Scientist: The target is a bacterial winged helix-turn-helix transcriptional regulator: MNLVYRALSDPTRRQILALLREGNRTAGELANHFPQSKPTLSKHFAVLKDADLIQGTREGTTITYTLNVSVLEEAMMALLNAFQINPGNDTAETAGKRKSKPKSSTS

The starting minibinder is: MSPLEQTKFWTRRWLRLRARRFRVGRKIERGPTPELMREFRRFLDLSLDAVFKALNALMEYPAQ

This is the structural model for those sequences.
Amino acid sequence: MNLVYRALSDPTRRQILALLREGNRTAGELANHFPQSKPTLSKHFAVLKDADLIQGTREGTTITYTLNVSVLEEAMMALLNAFQINPGNDTAETAGKRKSKPKSSTS
Amino acid sequence: MSPLEQTKFWTRRWLRLRARRFRVGRKIERGPTPELMREFRRFLDLSLDAVFKALNALMEYPAQ
């Protein structure tokens, strides 16, 4: 989990992941969206691969990257549990002007 | 809205959309239709949009 958290902490890596939700992309296609050099982006791809957030498929000299949605969402669950965002009875969360229909046995 | 409030907002939205996606997925297992496949993809796309909005807000939260 620490490896996934470190991978998600960098805004460039989050942008790489966001591009991959739109579809699979080659390393070259991803590089066109960023000002960083290709060696620098390759280090980002390696960090994401090591965290299992992306998968690479090689065809000849081309690598195509795919987003691992299940890994990303599991990492989200772990982070949100650490910040106590998930519990149905988060007293700090329910304060405010928003009206939500209460359940019959809400606390 | 503060970064923490944005994180909580998008997190709850993600959880609801994810739950809806799983419910559609169970219907697909019983009998896939083109309508169910489109609905599954829609909730997947919306849930991932919420994930990235929550992550961006979370990582901008003052840590120090």

All structures and effects of changes here are computed, not measured.

Does Trp14→Phe make this a better or a worse binder?

Colleague: A worse one, by prediction. In the binder's first helix, Trp14 hydrogen-bonds to the target's Glu73 and rests against Glu73, Met76, Met77 and Leu80. Phenylalanine is smaller and has no ring NH, and losing both the hydrogen bond and Leu80 probably explains the drop.

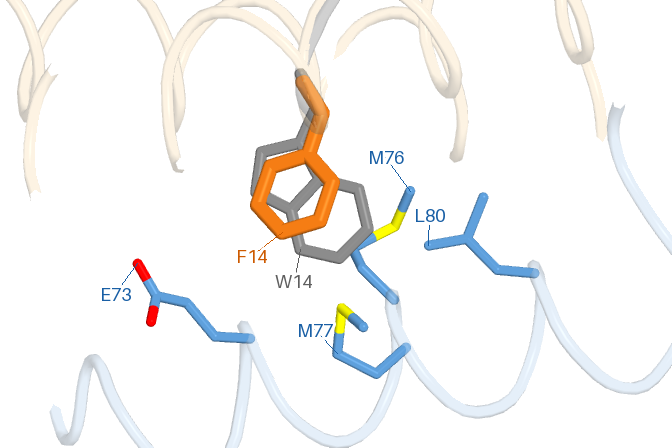
Trp14→Phe is overlaid near target Glu73, Met76, Met77 and Leu80, with the old side chain gray, the new orange and the target's blue. Each close-up shows one of several predicted models, with close polar atoms joined by dashes; the text follows the consensus of the predictions, so the two can differ.

Scientist: Would Leu55→Glu hurt the binder's grip?

Colleague: Yes, predicted binding weakens greatly. Leu55, in the binder's second helix, sits against the target's Leu8 and Met76, while the mutant has no reliable placement. Burying a charge among these nonpolar groups is probably costly.

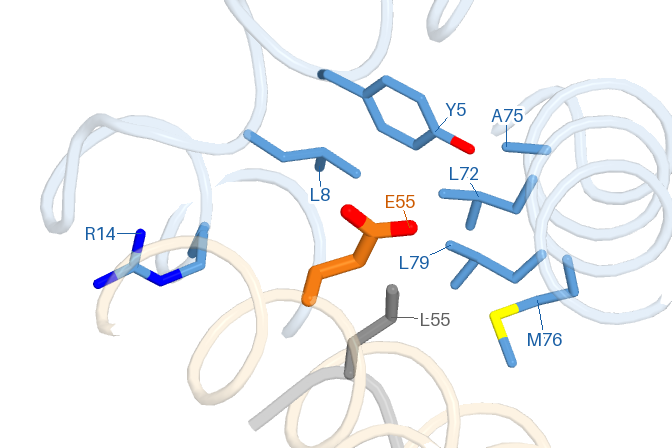
Leu55→Glu is shown among target Leu8, Leu72, Met76 and Leu79.

Scientist: Is Asn56→Ile worse at binding than the best design so far?

Colleague: Yes, it is predicted to be worse. The binder's Asn56 hydrogen-bonds to the target's Arg14, which an isoleucine side chain cannot do. That may be the cause, though the mutant's position is too uncertain to read contacts from.

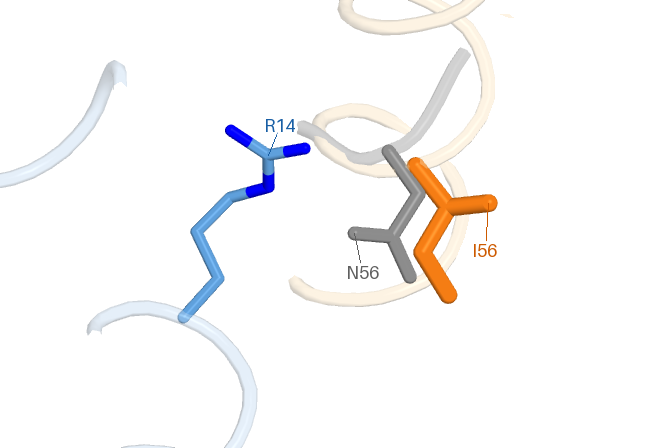
Asn56→Ile is laid onto the earlier pose beside target Arg14.

Scientist: Is the binder better or worse with Ser47→Asn?

Colleague: Neither; predicted binding stays comparable, and serine stays. Ser47, in the second helix, only grazes the target's Glu73, and asparagine finds no lasting partner. Elsewhere, binder Asp45 gains a salt bridge to target Arg21, while binder Leu58 loses target Phe83.

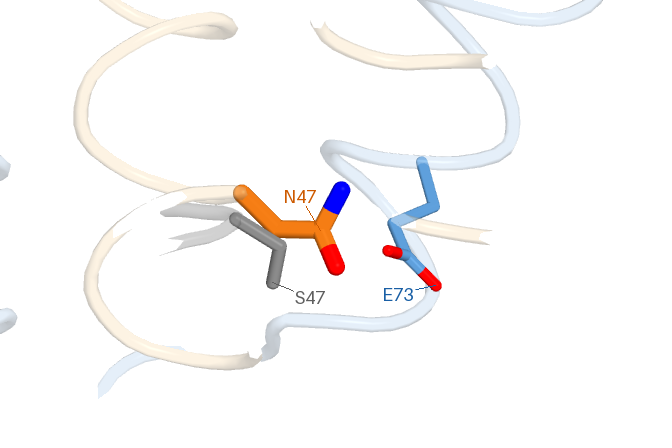
Ser47→Asn is shown near target Glu73.

Scientist: Would Phe52→Arg loosen its hold?

Colleague: Yes, the expected loss is large. The binder's Phe52 lies against the target's Leu17, Ala18, Arg21 and Leu72, and with arginine no clear binding arrangement emerges. A mostly nonpolar patch bordered by a positive charge probably suits a ring much better than another cation.

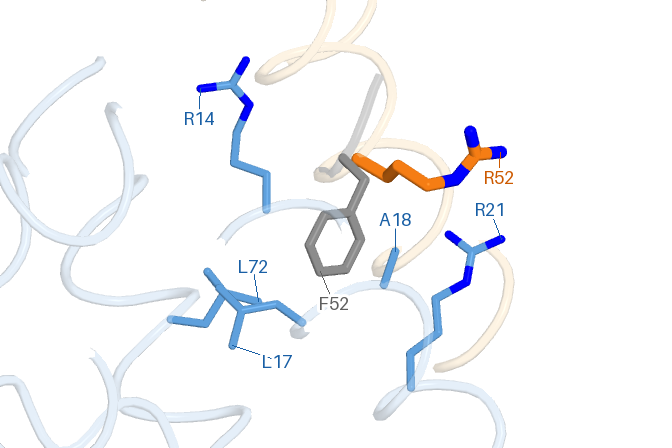
Phe52→Arg is laid onto the earlier pose among target Leu17, Ala18, Arg21 and Leu72.

Scientist: Does Leu48→Phe bind worse than the best design so far?

Colleague: Yes, modelled binding is worse. The binder's Leu48 touches the target's Val69, and the ring also reaches Arg21, Leu67 and Leu72. However, binder Phe52 loses target Leu72, binder Lys8 loses target Ile85, and the salt bridge to target Arg21 passes from binder Asp49 to Asp45. The added bulk may disturb its neighbours.

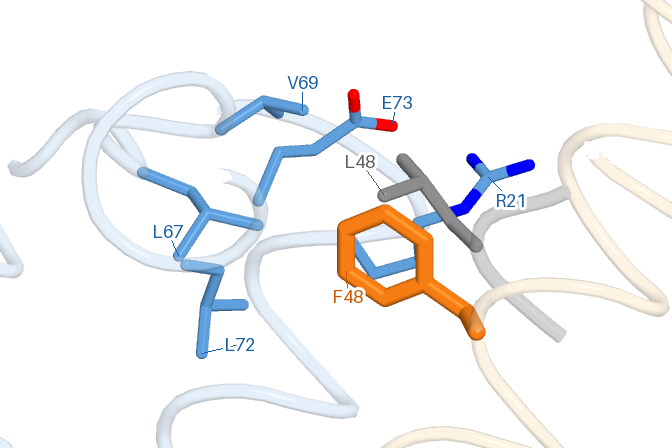
Leu48→Phe is shown with target Arg21, Leu67, Val69 and Leu72.

Scientist: Does Leu55→Gln give a better or a worse binder?

Colleague: A worse one in the prediction, with no dependable docking position. Glutamine is neutral, so charge seems to be only part of glutamate's problem. A polar amide also appears to be a poor substitute for leucine against the target's Leu8 and Met76.

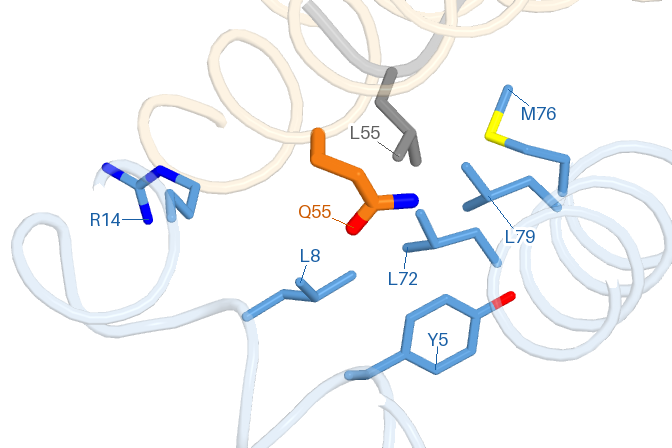
Leu55→Gln is shown among target Leu8, Leu72, Met76 and Leu79.

Scientist: Would Asp49→Pro hurt the grip?

Colleague: Yes, it is predicted to weaken binding severely, and the mutant's placement is uncertain. The binder's Asp49 forms a salt bridge with the target's Arg21. Proline removes that charge and tends to disrupt helices, and this change cannot separate the two effects.

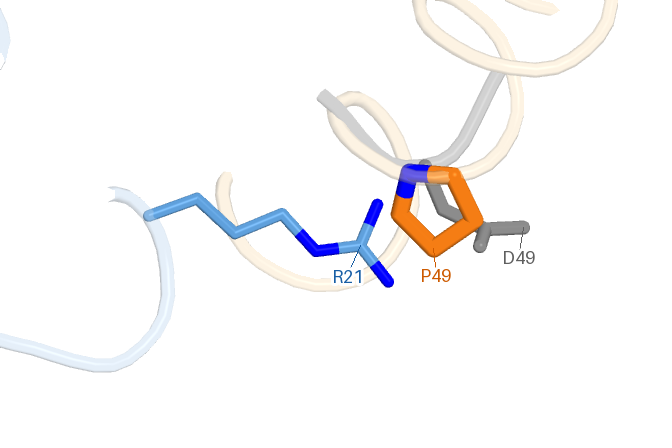
Asp49→Pro is laid onto the earlier pose beside target Arg21.

Scientist: Is Met59→Phe worse than the best design so far?

Colleague: No, predicted binding is far better, and this mutant replaces the starting design. Near the end of the second helix, both side chains touch the target's Leu8, Ser9 and Arg14, so new partners don't explain the gain. A rigid, broad ring may fill the same space more snugly than flexible methionine.

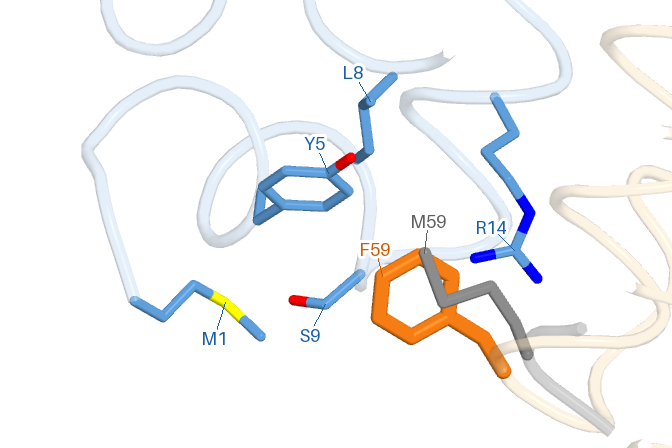
Met59→Phe is shown with target Tyr5, Leu8, Ser9 and Arg14.

Scientist: With Phe59 in the binder, does Leu55→Trp make it better or worse?

Colleague: Worse, as modelled. Tryptophan keeps the target's Leu8 and Met76 and adds Tyr5, Ala75 and Leu79. Binder Ala54 gains target Met76, but binder Arg18 loses its salt bridge to target Glu73, and binder Leu58 loses target Leu79. The large ring may fit only at the expense of other contacts.

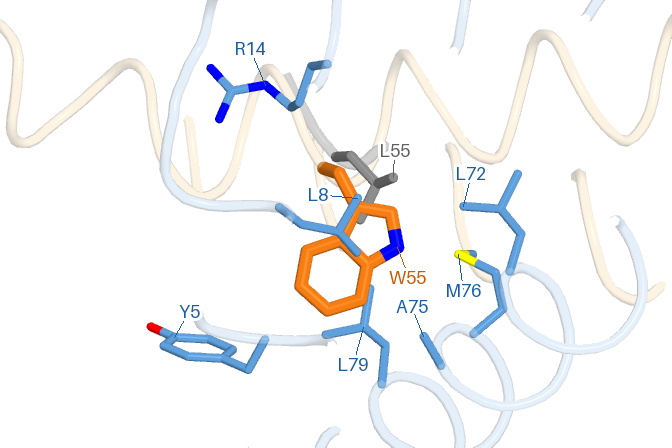
Leu55→Trp is shown among target Tyr5, Leu8, Ala75, Met76 and Leu79.

Scientist: Would Gln64→Thr weaken the hold?

Colleague: No, binding is expected to hold steady, and glutamine stays. At the binder's tail, Gln64 just brushes the target's Gln15, and threonine makes no persistent contact, so there seems little to lose.

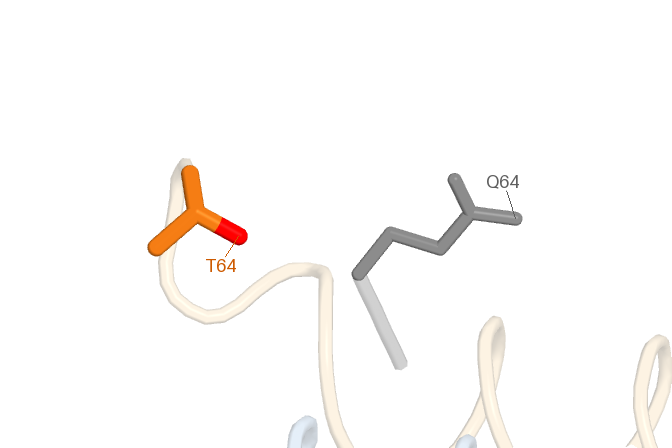
Gln64→Thr is overlaid, with no target residue close enough to draw.

Scientist: Does Lys8→Met bind worse than the best design so far?

Colleague: No, it is predicted to be equivalent, and it isn't kept. Lys8, in the first helix, leans on the target's Phe83 and Ile85, while methionine retains only Phe83. The lysine's charge appears dispensable here.

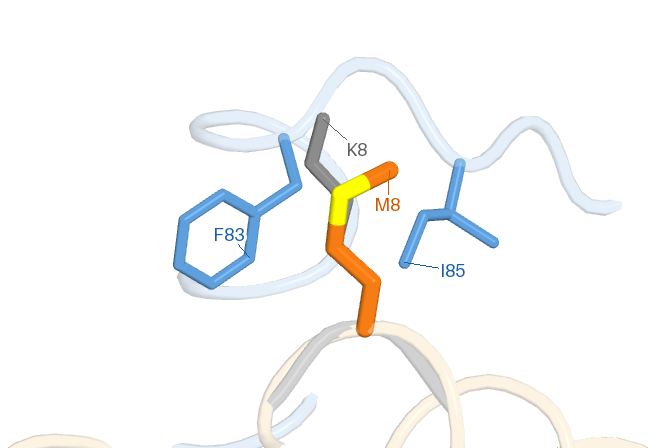
Lys8→Met is overlaid near target Phe83 and Ile85.

Scientist: Does Leu55→Ala leave a better or a worse binder?

Colleague: A far worse one, by prediction. Alanine loses the target's Leu8 and Met76 and scarcely reaches Arg14. Binder Trp14 also loses its hydrogen bond to target Glu73, and binder Phe59 leaves target Arg14. With charged, polar, larger and smaller replacements all faring worse, the site seems to favor a medium-sized nonpolar side chain.

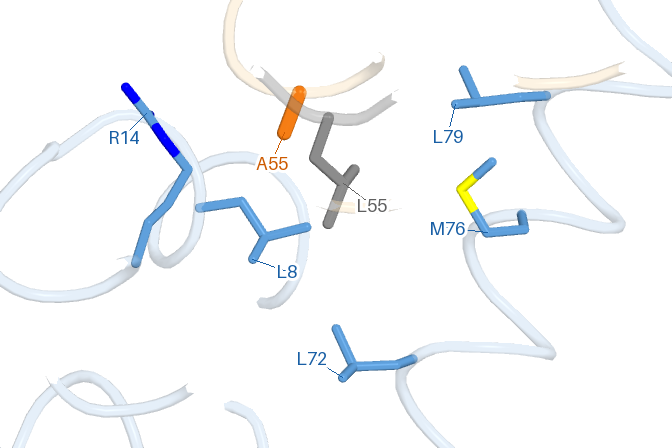
Leu55→Ala is shown with target Leu8, Arg14 and Met76.

Scientist: Would Val51→Leu hurt the grip?

Colleague: No, predicted binding improves, and the change is carried forward. Val51, in the second helix, contacts the target's Leu72 and Met76, and the longer leucine adds Glu73. The binder also shifts: its Leu4, Thr7 and Lys8 leave target Phe83, its Leu4 meets target Ile85, and its Lys8 and Thr11 meet target Pro87. Either the longer reach or the repositioning could account for the gain.

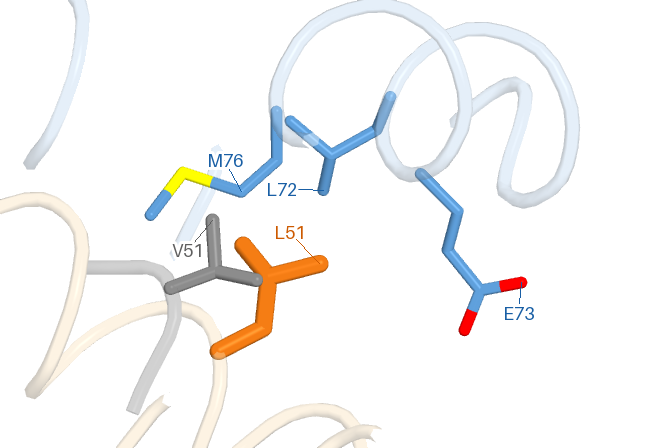
Val51→Leu is shown with target Leu72, Glu73 and Met76.

Scientist: Is Leu48→Asn worse than the best design so far?

Colleague: Yes, computed binding is worse. Leucine rests on the target's Val69, whereas asparagine only skims Val69 and Arg21. Binder Phe52 gains target Leu67 and binder Leu58 gains target Met76, apparently without compensating. Given the phenylalanine result, both size and nonpolar character probably matter here.

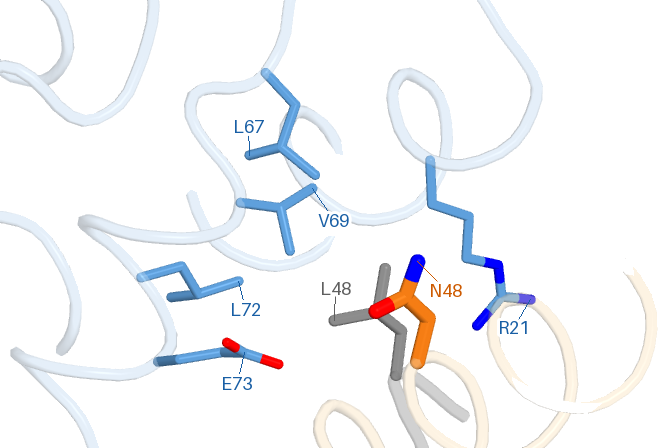
Leu48→Asn is shown near target Arg21, Leu67 and Val69.

Scientist: Is the binder better or worse with Gln64→Leu?

Colleague: Neither; the prediction is comparable, so glutamine remains. In this design it has no stable partner, and leucine makes only glancing contact with the target's Phe83. As with threonine, this tail position seems to matter little.

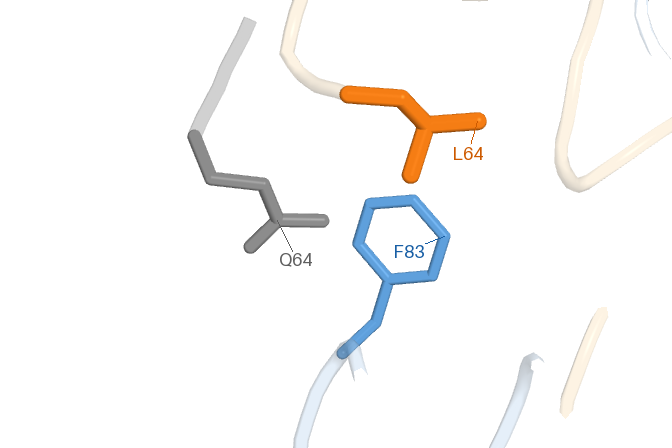
Gln64→Leu is overlaid near target Phe83.

Scientist: Would Pro62→Ile weaken binding?

Colleague: No, it is predicted to strengthen it, and the change is kept. At the end of the second helix, proline has no consistent target contact, while isoleucine settles against the target's Phe83. Binder Tyr61 gains target Ile85, and binder Leu58 trades target Phe83 for Met76, which binder Leu51 loses. The new nonpolar contact may help, as may a more regular helix end.

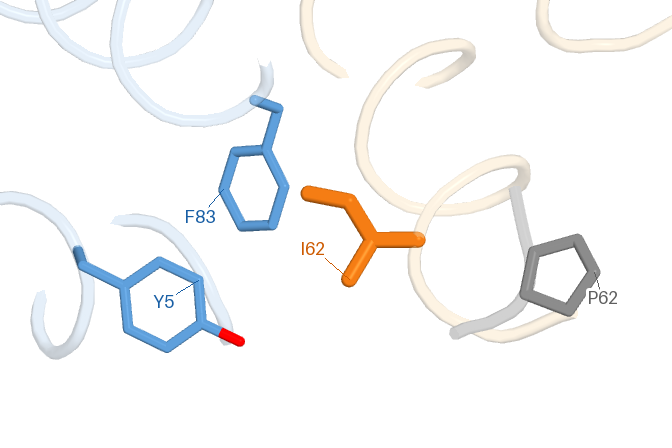
Pro62→Ile is overlaid near target Tyr5 and Phe83.

Scientist: Which design is best overall?

Colleague: Val51→Leu/Met59→Phe/Pro62→Ile, which has a confidently modelled interface and is predicted to bind far better than the start. Its sequence is: MSPLEQTKFWTRRWLRLRARRFRVGRKIERGPTPELMREFRRFLDLSLDALFKALNALFEYIAQ

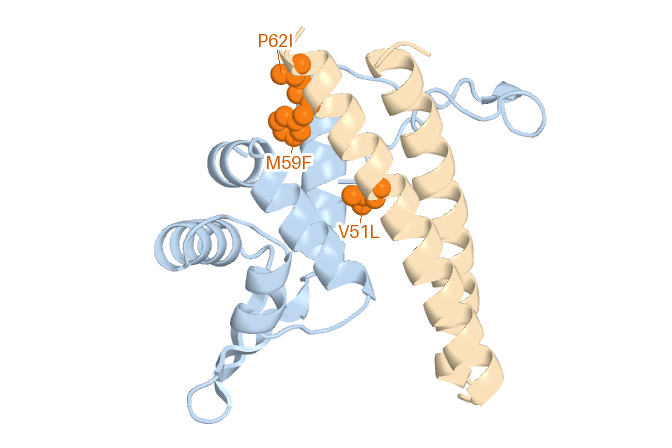
The whole complex shows the target in pale blue and the binder in pale orange, with Val51→Leu/Met59→Phe/Pro62→Ile as orange spheres.

Scientist: What does this target want from a binder?

Colleague: The predictions favor a closely fitted nonpolar face on the binder's second helix. Leucines suit position 48 against target Val69, position 51 against target Leu72 and Glu73, and position 55 against target Leu8 and Met76. Phenylalanines suit position 52 by target Leu17, Ala18 and Leu72, and position 59 by target Leu8, Ser9 and Arg14. Isoleucine at 62 extends that face to target Phe83.

Around it, they favor polar partners for the target's charges. Binder Asn56 hydrogen-bonds to target Arg14, while target Glu73 takes a hydrogen bond from binder Trp14 and salt bridges from binder Arg18 and Arg21, though those arginines go untested. The changes tried at binder positions 8, 47 and 64 make little difference.

The predictions argue against charged or polar groups in the nonpolar face, proline at 49, and removing the hydrogen bonds at 14 and 56. They also disfavor shrinking 55 or putting bulky rings at 48 or 55, even though those rings touch more of the target.